# Minibinder variants against a Bacillota HPr protein

This site on an HPr family phosphocarrier protein from Bacillota posed a mixed chemical problem: its helices exposed nonpolar side chains right beside positively charged arginines and lysines. A binder had to cover that surface while accommodating polar groups that would otherwise face water.

Target sequence: MKSFSYTVKDELGIHARPAGMLVKEVKNFKSKVTLEKDGKVIDATRLMAVMSMGVKKDQTVTITVEGADEDAAYDALKSFFETNL

Starting minibinder, 93 residues: DIEGLILNLDMIDYEDPELSVRVSIYFDEDDNLIFEFRNLYERKRYPSRFKASELSDDEIKFIIDNIAEDFGKNLDGVYEQVVKRKREVIASQ

All structures and binding changes here were computed, not measured in the lab. Each mutant was built on and compared with the reference, meaning the best design up to that point, initially the starting sequence.

## The binder's sheet and helix

Swapping in F50Y+F62L gave a much stronger predicted binder. On the binder's fourth strand, Phe50 had rested against target Arg17. Tyr50 kept that contact, lay against target His15, and hydrogen-bonded to His15 and the backbone of target Ala16 and Arg17. In the binder helix, Leu62 covered target Gly20, Met21 and Lys24 as Phe62 had. The added hydroxyl seemed the likelier source of the gain, although neither substitution was tested alone. This mutant became the reference.

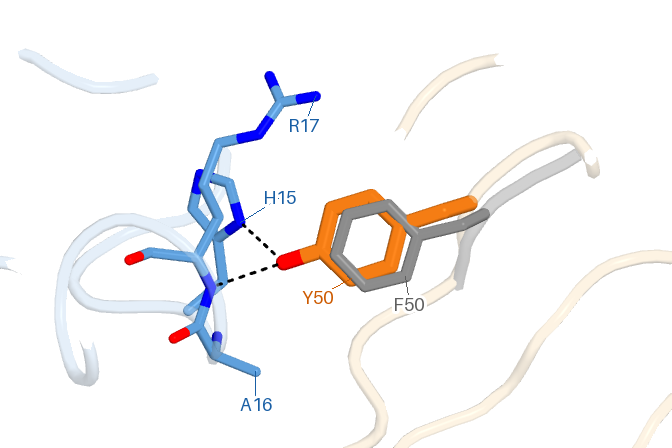
F50Y beside target His15, Ala16 and Arg17, with the old side chain gray, the new one orange and target residues blue. In every panel, a dashed line is a polar contact in that particular model; the text counts only contacts that most of the models share.

Per the model, V21D+D70K lowered affinity sharply. Asp70, in the binder helix, had hydrogen-bonded to the backbone of target Leu47 and Met48. Lys70 lost those bonds and brought a positive charge close to target Arg46. On the binder's second strand, Asp21 still touched target Met48, but now set a carboxylate against a nonpolar side chain. Charge repulsion and the cost of stripping water from Asp21 could both have contributed.

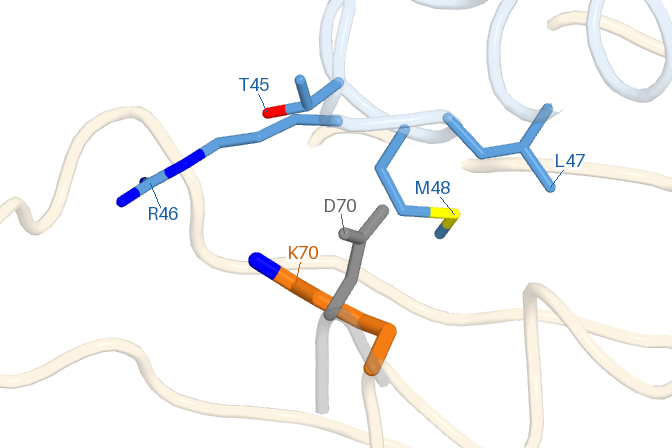
D70K beside target Thr45, Arg46, Leu47 and Met48.

When it came to E18L+L62P, predicted binding got worse. Binder loop position 18 traded a salt bridge with target Lys40 for contact with target Ile42. Binder Pro62 reached only Lys24 of the target residues that leucine had covered, and proline, lacking a backbone NH, may also have disturbed the helix. Other salt bridges shifted too, leaving the cause uncertain.

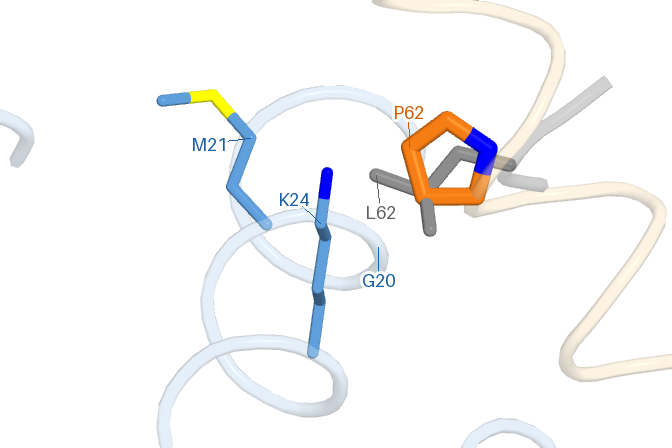
L62P beside target Gly20, Met21 and Lys24.

Introducing L19K+S48H led to much looser computed binding. Binder Leu19 had leaned from its loop onto target Lys40 and Ile42, whereas Lys19 found no lasting partner. On the binder's fourth strand, Ser48 had hydrogen-bonded to the backbone of target Ala16; the bulkier His48 instead lay against target His15 and Met51. Binder Asp13, Asp16 and Glu18 also lost their salt bridges. A small hydroxyl may have fitted position 48 better, though either substitution could have been responsible.

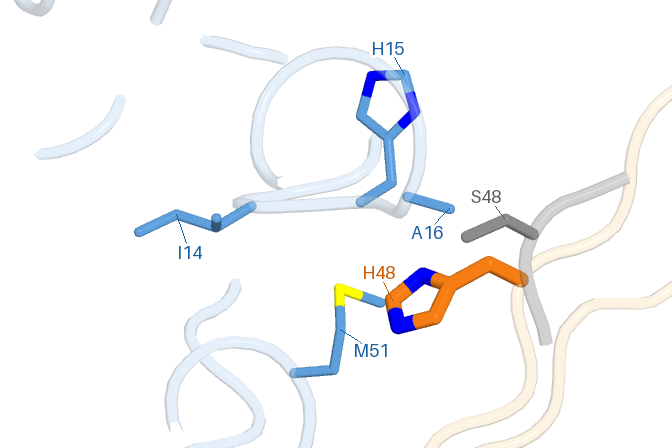
S48H beside target Ile14, His15, Ala16 and Met51.

## Around target Lys40, Met48 and Arg17

With D16N+R22G swapped in, the design ended up a stronger predicted binder. Binder Asn16 gave up the loop's Asp16 salt bridge to target Lys40. On the second strand, binder Arg22 had made no stable contact, and Gly22 only grazed target Met48. Elsewhere, binder Asp70 gained a salt bridge with target Arg46, while binder Phe71 and Asn39 settled against target Met48 and Ser52, respectively. Binder Met11, Asp13 and Glu18 lost contacts.

Removing an arginine near a positive surface may have helped, but the contacts offered no clear explanation. Both substitutions joined F50Y+F62L in the reference.

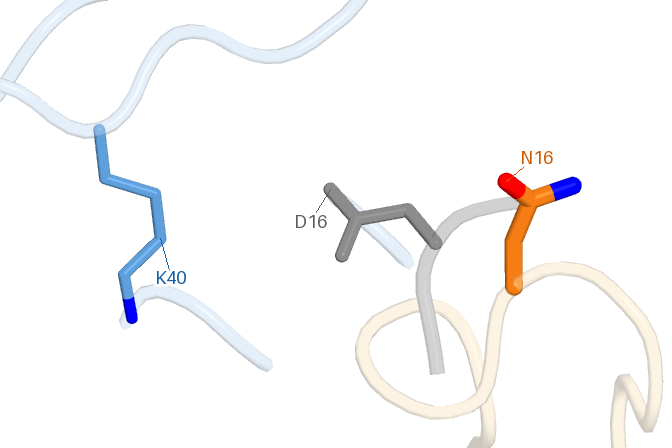
D16N beside target Lys40.

The model indicated that F37Y+D70P greatly reduced affinity. On the binder's third strand, Phe37 had touched target Leu47, Met48 and Met51; Tyr37 retained only the methionines. Binder Pro70 merely brushed target Arg46 and Met48, without the aspartate's salt bridge or backbone hydrogen bonds. Losing that polar anchor was a plausible cause, as was adding a hydroxyl to a nonpolar patch.

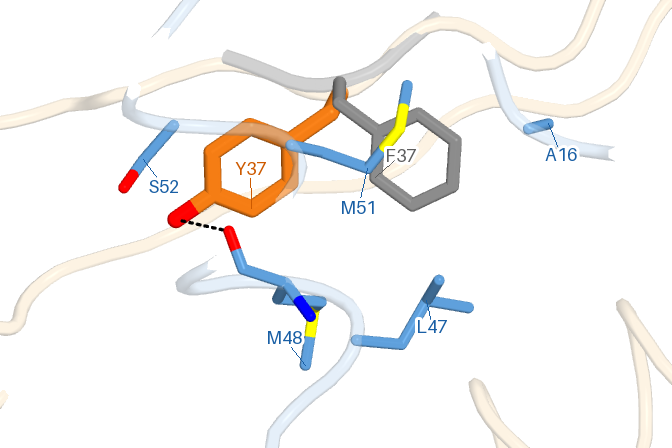
F37Y beside target Ala16, Leu47, Met48, Met51 and Ser52.

As for V21A+L55R, modelled binding got much worse. Binder Ala21 still met target Met48, with less nonpolar surface to offer than valine. Binder Leu55, in a loop, had lain along target Arg17. Arg55 did too, but put like charges together, and the backbone hydrogen bond from binder Glu54 to that arginine disappeared. Repulsion and thinner packing were both reasonable suspects.

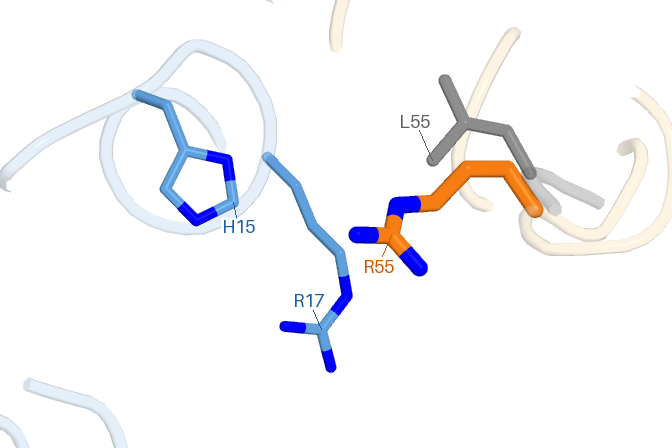
L55R beside target His15 and Arg17.

Once F37I+D70N was introduced, the prediction was far looser binding. Binder Ile37 stayed on target Met48 and Met51 but no longer reached Leu47. Binder Asn70 kept the hydrogen bond to the target's Met48 backbone, while losing the one to Leu47 and the salt bridge to Arg46. Binder Asn39 also let go of target Ser52. Asparagine resembles aspartate in shape, so the result suggested, without isolating it, a role for the negative charge.

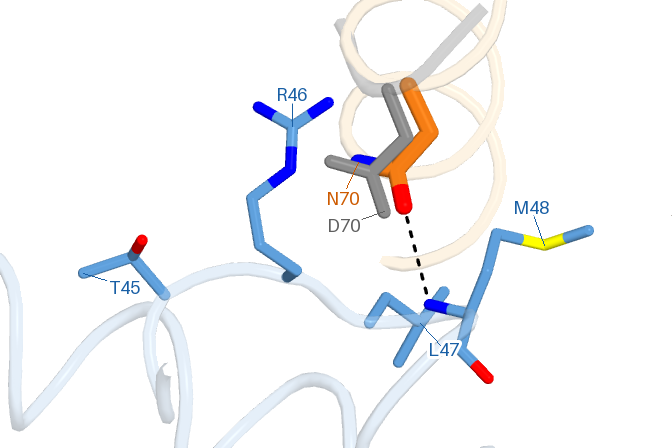
D70N beside target Thr45, Arg46, Leu47 and Met48.

## The target helices and their flanking loops

Swapping in L55E+N66I left a much weaker predicted binder. Binder Glu55 replaced leucine's packing against target Arg17 with a salt bridge. In the binder helix, Ile66 kept Asn66's contacts with target Val23 and Leu47 and added Gly20. However, binder Asn39 lost its hold on target Ser52, and binder Asp70 no longer nestled against target Arg46. An exposed salt bridge competes with water and may have been poor compensation for leucine, although the cost could also have come from Ile66.

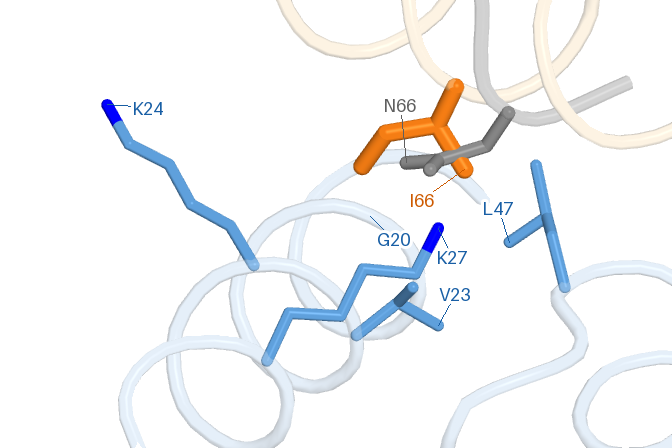
N66I beside target Gly20, Val23, Lys24, Lys27 and Leu47.

According to the model, Y46Q+N66T lowered affinity. On the binder's fourth strand, Tyr46 had covered target Ser52 and Gly54; Gln46 instead touched target Met51 and hydrogen-bonded to target Lys56. Binder Thr66 met target Gly20 as well as Val23 and Leu47, and binder Asn39 again parted from target Ser52. Losing the flat ring may have mattered, as may placing a beta-branched residue in the helix, a feature threonine shared with isoleucine.

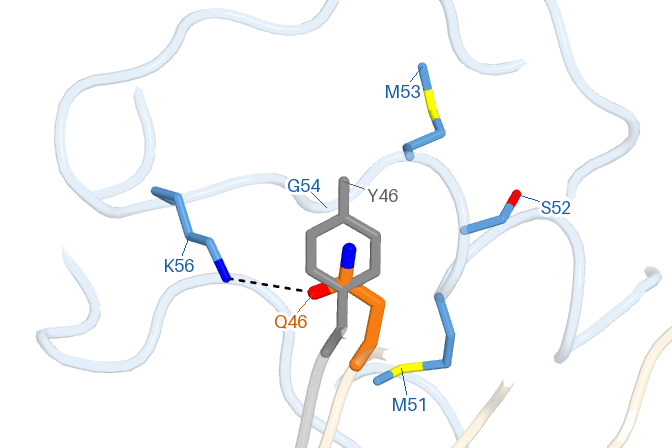
Y46Q beside target Met51, Ser52, Met53, Gly54 and Lys56.

In the case of E59H+L62Y, computed binding became far worse. In the binder helix, His59 remained against target Arg17 but lacked Glu59's salt bridge. Binder Tyr62 gained a hydrogen bond to target Lys24 while losing leucine's contact with target Gly20, and binder Asn66 gained one to target Lys27. These bonds apparently could not offset the lost charge pair, the altered fit, or both.

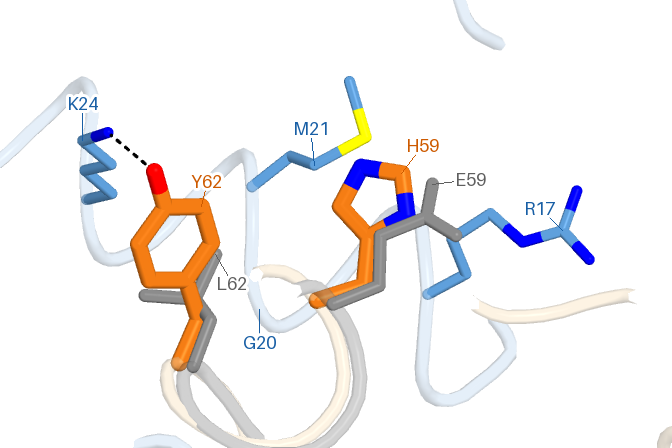
E59H+L62Y beside target Arg17, Gly20, Met21 and Lys24.

Introducing V23R+Y50T produced much looser predicted binding. In the reference, Val23 on the binder's second strand had touched target Met48, and binder Tyr50 had hydrogen-bonded across target His15, Ala16 and Arg17. The mutant could not be placed reliably on the target, so its contacts were unknown. On chemical grounds, arginine seemed ill suited to the methionine patch, and threonine too short to put its hydroxyl where tyrosine's had been.

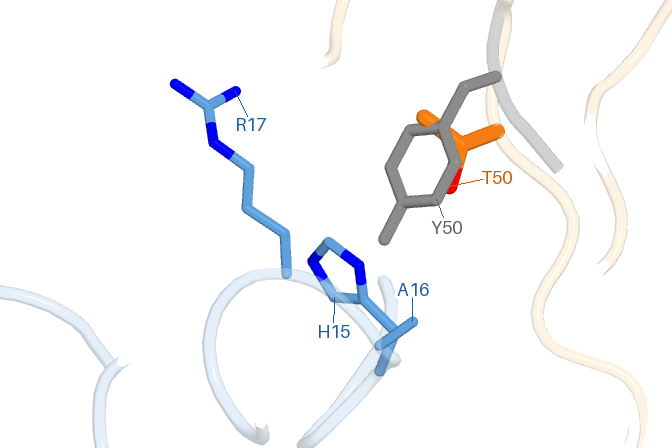
Y50T with target His15, Ala16 and Arg17.

## The charged rim and the methionine patch

With E54A+E69V swapped in, the design was predicted to bind about like the reference, which was kept. Binder Ala54 lost the backbone hydrogen bond that Glu54 had made to target Arg17. In the binder helix, Val69 scarcely reached target Lys27, formerly Glu69's salt-bridge partner. These polar contacts seemed to contribute little, perhaps because water could replace them.

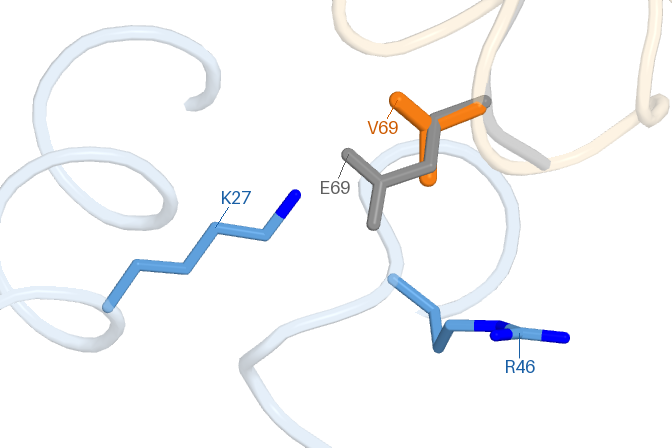
E69V beside target Lys27 and Arg46.

Per the model, F37V+E54Y probably did little to affinity, and neither substitution was carried forward. Binder Val37 held target Met48 and Met51 and exchanged Leu47 for Ser52, while binder Ile67 came into contact with Met48. Binder Tyr54 lay against target Arg17 in place of the backbone hydrogen bond. A ring at position 37 thus appeared dispensable, unless Tyr54 masked a loss. This also pointed toward D70N as the costlier half of F37I+D70N.

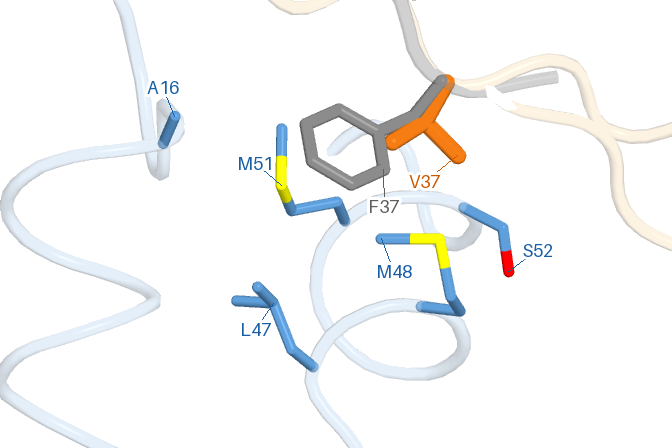
F37V beside target Ala16, Leu47, Met48, Met51 and Ser52.

When it came to F35Y+F37Y, predicted binding fell steeply. Both substitutions added hydroxyls to the binder's third strand. Tyr35 touched target Ala16 as Phe35 had, and Tyr37 kept the target methionines but exchanged Leu47 for Ser52, which binder Asn39 released. Neither tyrosine hydrogen-bonded to the target, so burial of an unpaired hydroxyl was a plausible penalty.

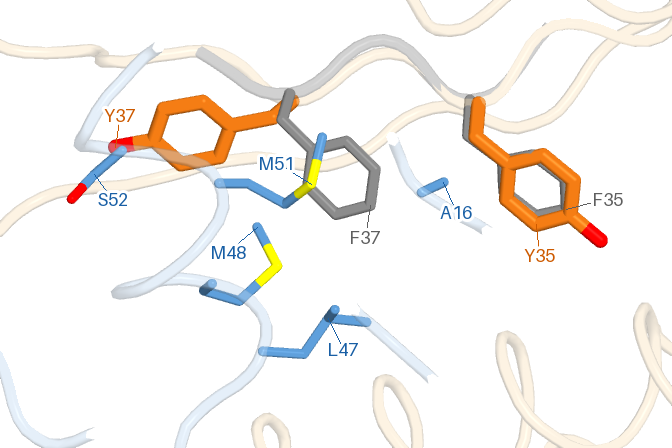
F35Y+F37Y beside target Ala16, Leu47, Met48, Met51 and Ser52.

On introducing S48V+D70S, we saw far looser modelled binding. Binder Val48 touched target His15 but had no hydroxyl to bond to the target's Ala16 backbone. Binder Ser70 kept only a contact with target Met48, losing the salt bridge and backbone hydrogen bonds. Each substitution removed a link to the target backbone, and their effects could not be separated.

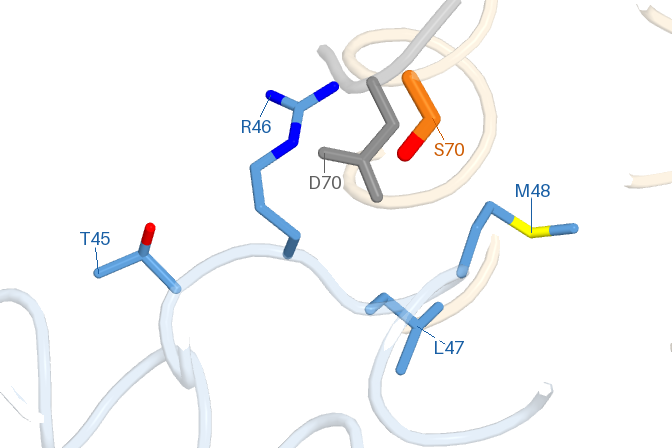
D70S beside target Thr45, Arg46, Leu47 and Met48.

## The whole interface

The best-ranked variant carried D16N+R22G+F50Y+F62L and was predicted to bind far better than the start.

Its sequence: DIEGLILNLDMIDYENPELSVGVSIYFDEDDNLIFEFRNLYERKRYPSRYKASELSDDEIKLIIDNIAEDFGKNLDGVYEQVVKRKREVIASQ

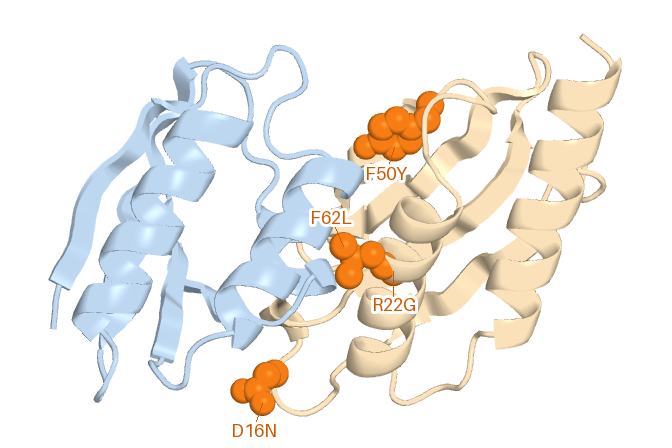
The final complex, with the target pale blue, the binder pale orange and side chains that differ from the start as orange spheres.

Because substitutions came in pairs, preferences at single positions remained inferences. The predictions favored binder side chains that hydrogen-bonded to the target backbone: Tyr50 and a small Ser48 around target Ala16, and Asp70 at target Leu47 and Met48, where its charge also paired with target Arg46. They favored nonpolar binder residues over the target's Ala16, Met48 and Met51, namely Val21, Val23, Phe35, and phenylalanine or possibly valine at 37. Target Arg17 was best served by binder Leu55 and Glu59, and binder Tyr46, Leu62 and Asn66 completed the preferred surface.

The predictions placed little weight on the binder's Asp16 and Glu69 salt bridges. They favored avoiding positive charges beside target Arg17 or Arg46, charges or unpaired hydroxyls on the methionine patch, proline in the binder helix, and any exchange that gave up the hydrogen bonds of binder Ser48, Tyr50 or Asp70.